A tyrosine near the start of a helix sat at the center of this site on a YjgF-like protein, with a histidine- and proline-bearing loop beside it and a run of small hydrophobic side chains beyond. The binder was a nanobody.

Target sequence: MSYSGRQVFNPESLPSLHPSYSHISSTPLQPTSKLITIAGQVALDAATNTIPSSFGDQVELALANVKTCLDAAGAKITDIINVRQYIVNITEHDYATRVALYGKFMDGHKPPNTLVGVQGLAKKEFLFEIEVMAVLSS

Starting nanobody: QVKLEESGGGLVQAGGSLRLSCAASGSTSSIFIMGWFRQAPGKEREFVADIDLEFDLTYYADSVKGRFTIYRDNYKNTVYLQMNSLKPEDTAVYYCNAVTEDDFPIYWGQGTQVTVSS

All structures and binding effects here were model predictions, and experiments might show otherwise. Numbering ran sequentially along each chain, without an antibody scheme.

That tyrosine, target Y95, lay against the nanobody's I33, D50, D52 and Y59, while CDR3 reached along the helix to target A100 and G103. Each round made replacements in the parent sequence, meaning the best design up to that point.

## Round 1: D50M

This round looked at D50M in CDR2, and the prediction was much weaker binding. The aspartate had packed against target Y95 and hydrogen-bonded to the backbone of Y95 and A96, whereas the methionine variant could not be placed reliably. Those bonds probably outweighed any repulsion from nearby target D94.

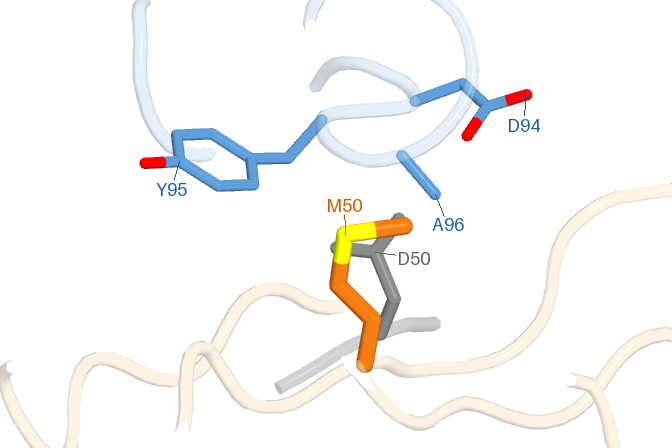
D50M beside target D94, Y95 and A96, with the old side chain gray, the new one orange and target residues blue. Only one of the repeated predictions is pictured each time, with dashes for its possible hydrogen bonds; the discussion ignores those that don't recur across predictions.

## Round 2: D52N and D103L

Together, D52N and D103L pushed predicted binding downward. Binder D52 had hydrogen-bonded to target H18 and Y95, while D103 in CDR3 had sat near the similarly charged target D107. No convincing bound arrangement emerged. Disturbing the D52 bonds was a plausible cause, but neither replacement was tested alone.

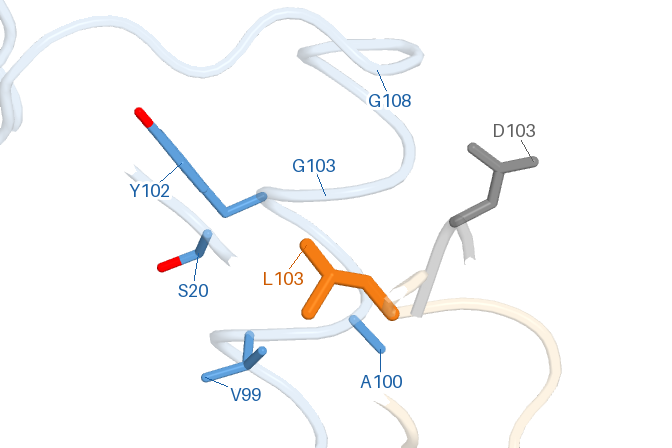
D103L, overlaid on the earlier design's pose, near target S20, V99, A100 and G103.

## Round 3: F32S and D52T

Predicted affinity with F32S and D52T was severely compromised. F32 in CDR1 had bridged target P19 and V99, spanning loop and helix. Serine removed that ring, and threonine removed the carboxylate serving target H18 and Y95. Either loss might have explained why the nanobody's placement became uncertain.

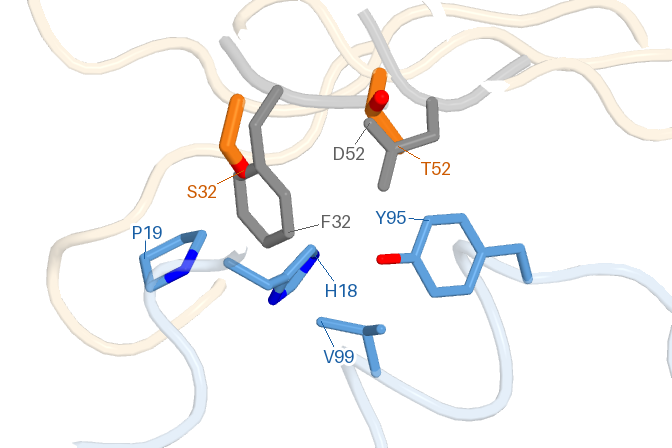
F32S and D52T with target H18, P19, Y95 and V99.

## Round 4: P105E

Next came P105E in CDR3, and the predicted call was stronger binding. Proline had made no lasting contact, but glutamate formed a salt bridge with target K104, the likely source of the gain. Binder D103 also ceased to lie near target D107, and binder F104 left target P19, suggesting some loop adjustment. P105E entered the parent sequence.

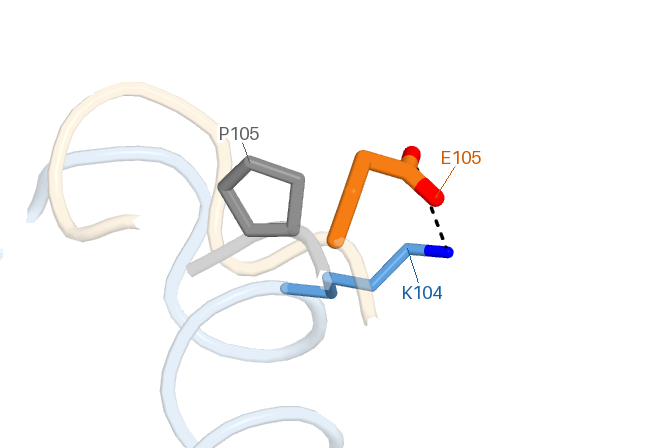
P105E and target K104.

## Round 5: E54I

Basically, E54I moved predicted binding upward. This CDR2 glutamate had lacked a consistent partner, whereas isoleucine lay against target L17, H18 and P19. Binder F104 also regained P19. The target loop apparently offered nonpolar surface that suited a hydrocarbon better than a charge. E54I was carried forward.

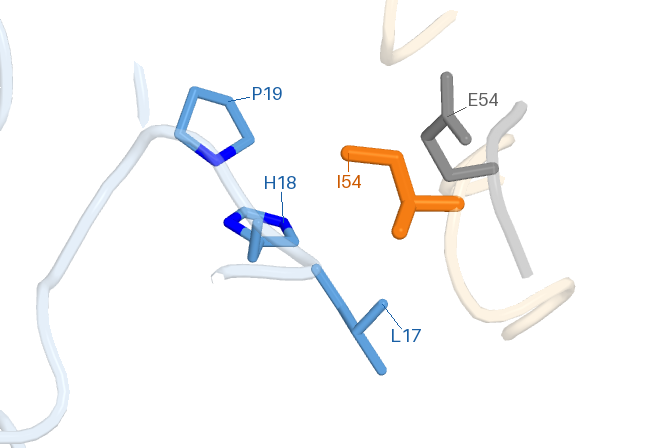
E54I beside target L17, H18 and P19.

## Round 6: I54L and F55T

Modelled affinity with I54L and F55T was essentially unaltered. Leucine kept target H18 and P19 but lost L17, and threonine gave up the phenylalanine's packing against L17 and H18. The contacts did not explain why these losses cost so little. The parent sequence stayed as it was.

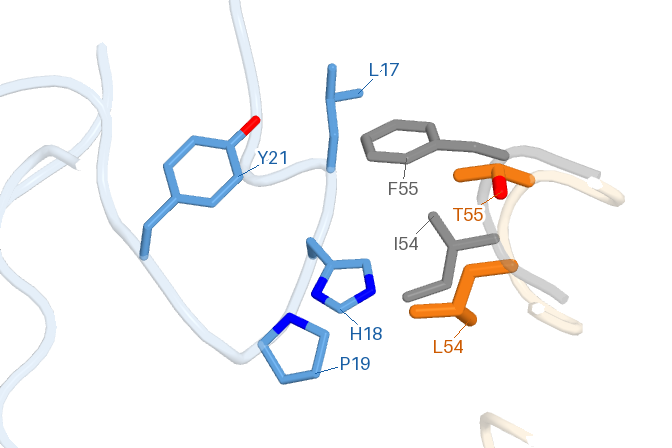
I54L and F55T with target L17, H18, P19 and Y21.

## Round 7: F104V and E105F

For F104V with E105F, the prediction was a large drop in binding. Binder F104 had covered target P19, V99, A100 and G103, and valine reached only the last two. Phenylalanine at 105 forfeited the salt bridge to target K104 and found no stable substitute. Both losses may have contributed.

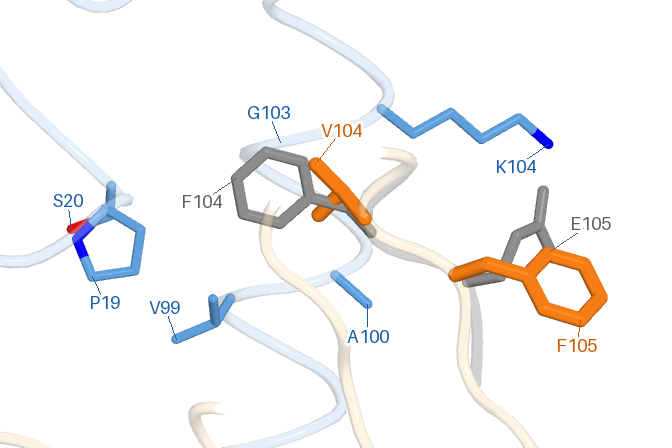
F104V and E105F with target P19, V99, A100, G103 and K104.

## Round 8: Y59A and F104Y

Y59A and F104Y drove computed binding down. In CDR2, alanine still touched target T91 but lost the tyrosine's contact with Y95. In CDR3, the new tyrosine retained target V99, A100 and G103 but no longer packed against P19. Thinner packing at either position could have been responsible.

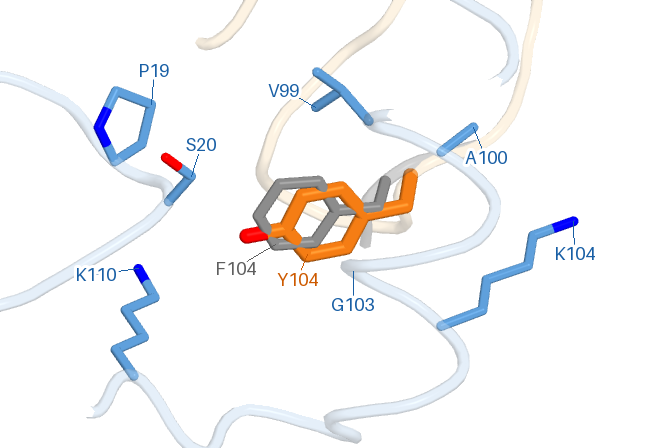
F104Y among target P19, S20, V99, A100 and G103.

## Round 9: F32Q and F55H

Expected affinity for F32Q with F55H was badly compromised. Binder F32 had rested on target H18, P19 and V99, and binder F55 on L17 and H18. With both made more polar, the complex had no dependable geometry. Since round 6 had tolerated losing F55, suspicion fell mainly on F32Q, though this pairing could not establish that.

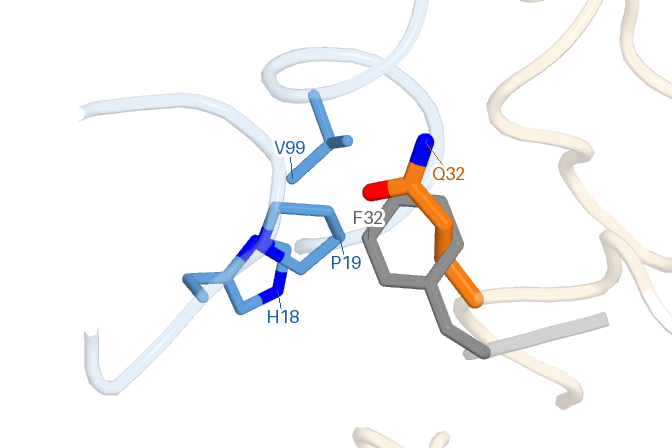
F32Q with target H18, P19 and V99.

## Round 10: Y59R

This round examined Y59R, and the predicted call was far weaker binding. Arginine touched target T91 and Y95 just as tyrosine had, so the contacts alone did not explain the drop. Perhaps a flexible, charged chain was a poor substitute for a rigid ring against Y95.

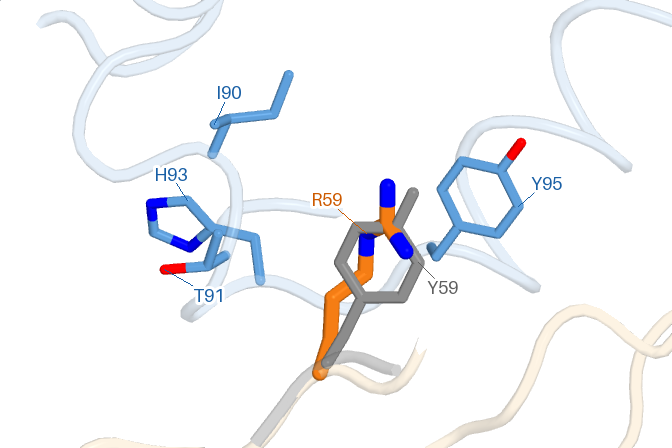
Y59R beside target I90, T91, H93 and Y95.

## Round 11: D50Y

D50Y sent predicted binding sharply downward. Tyrosine still packed against target Y95 but lost the hydrogen bonds to the Y95 and A96 backbone. The backbone bond between binder Y60 and target T91 also disappeared. Taken with D50M, this suggested that the start of the helix needed a compact acceptor, a role well suited to aspartate.

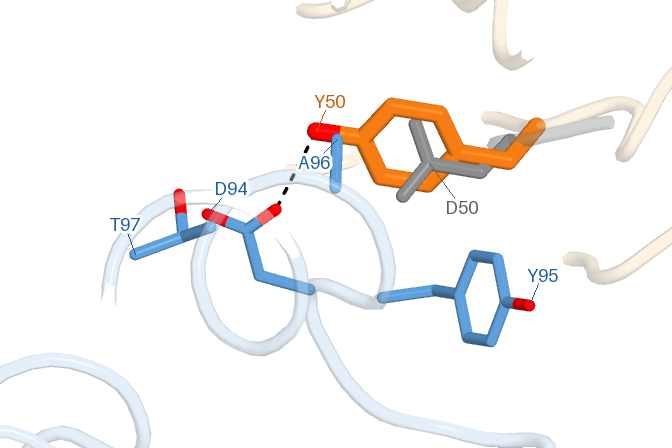
D50Y with target D94, Y95, A96 and T97.

## Round 12: F32L

Computed affinity for F32L was reduced. Leucine held target P19 but lost H18 and V99, and binder F104 slipped off P19 too. Hydrophobicity alone seemed insufficient without the ring's breadth, consistent with the poor showing of the variants carrying serine or glutamine here.

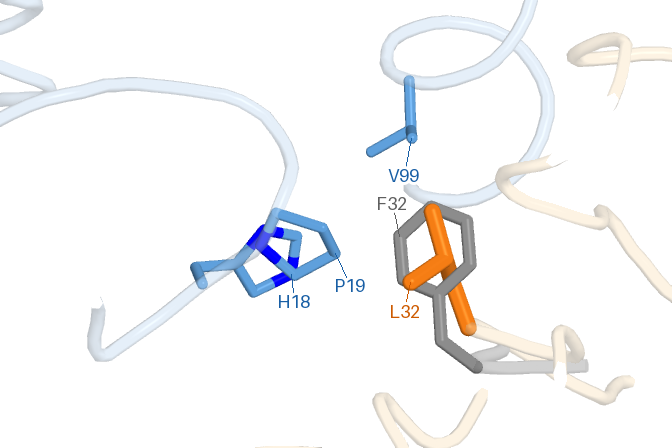
F32L beside target H18, P19 and V99.

## Round 13: I106L

For I106L in CDR3, the prediction was no real change in binding. Isoleucine had packed against target A100, while leucine only grazed A96, T97 and A100. This shallow patch seemed to accept either shape, and the parent sequence kept isoleucine.

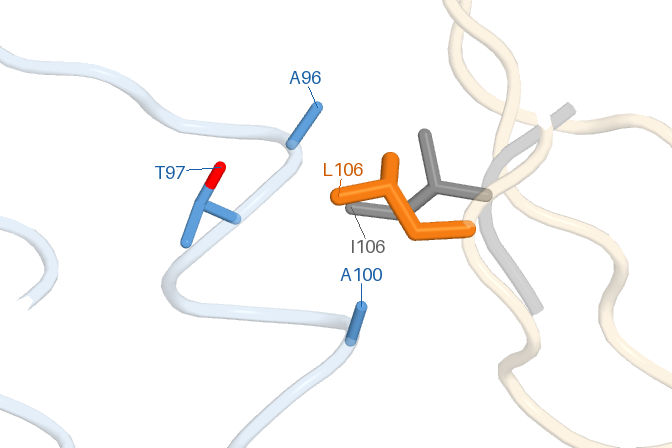
I106L with target A96, T97 and A100.

## Round 14: F104Y

On its own, F104Y pushed modelled binding downward. Tyrosine preserved the contacts with target V99, A100 and G103, and traded packing against P19 for a hydrogen bond to its backbone. That bond may not have repaid the cost of stripping water from the hydroxyl. F104Y could therefore have explained some or all of the decline in round 8.

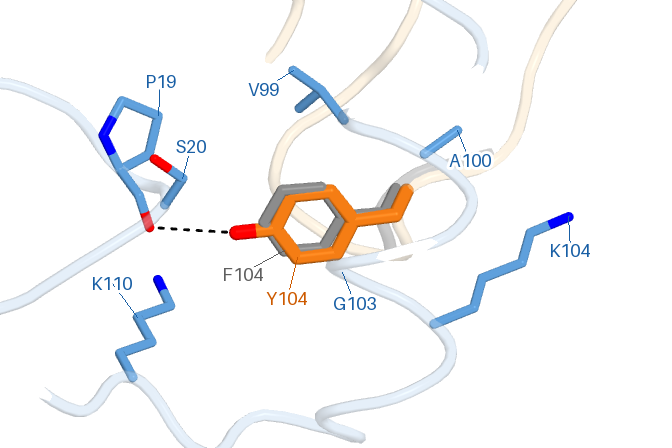
F104Y with target P19, S20, V99, A100 and G103.

## Round 15: I33V and E101S

Predicted affinity with I33V and E101S was improved. In CDR1, valine kept target Y95 and A96 but let go of V99, as did binder F104. In CDR3, serine touched target P19 as glutamate had. The contacts offered no clear explanation; less crowding, or less charge beside the proline, might have helped. Both replacements were kept, their separate effects unknown.

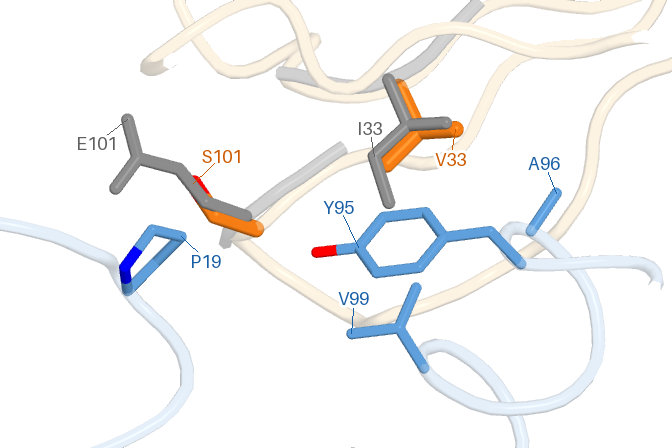
I33V and E101S with target P19, Y95, A96 and V99.

## The resulting nanobody

The best design carried I33V, E54I, E101S and P105E. It was predicted to bind far better than the start, with a confidently modelled interface.

Final sequence: QVKLEESGGGLVQAGGSLRLSCAASGSTSSIFVMGWFRQAPGKEREFVADIDLIFDLTYYADSVKGRFTIYRDNYKNTVYLQMNSLKPEDTAVYYCNAVTSDDFEIYWGQGTQVTVSS

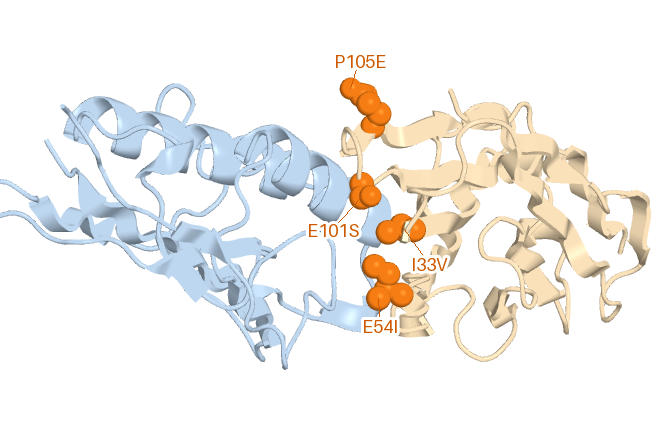
The whole final complex, with the target pale blue, the binder pale orange and side chains differing from the start as orange spheres.

## What the target wanted

The predictions favored a polar anchor around target Y95: a compact aspartate at binder position 50 to accept backbone hydrogen bonds and, less certainly, another at 52 to link target H18 and Y95. Around it they favored rings, with binder F32 spanning loop and helix, Y59 against target T91 and Y95, and F104 over target A100 and G103.

At the edges, they preferred an aliphatic residue at binder position 54 against target H18 and P19, and glutamate at 105 facing target K104. The smaller binder residues V33 and S101 were favored as a pair, while positions 55 and 106 showed some latitude. The things to avoid were bulk at binder position 50, smaller or polar substitutes at 32, arginine at 59 and an added hydroxyl at 104, even one that gained a hydrogen bond.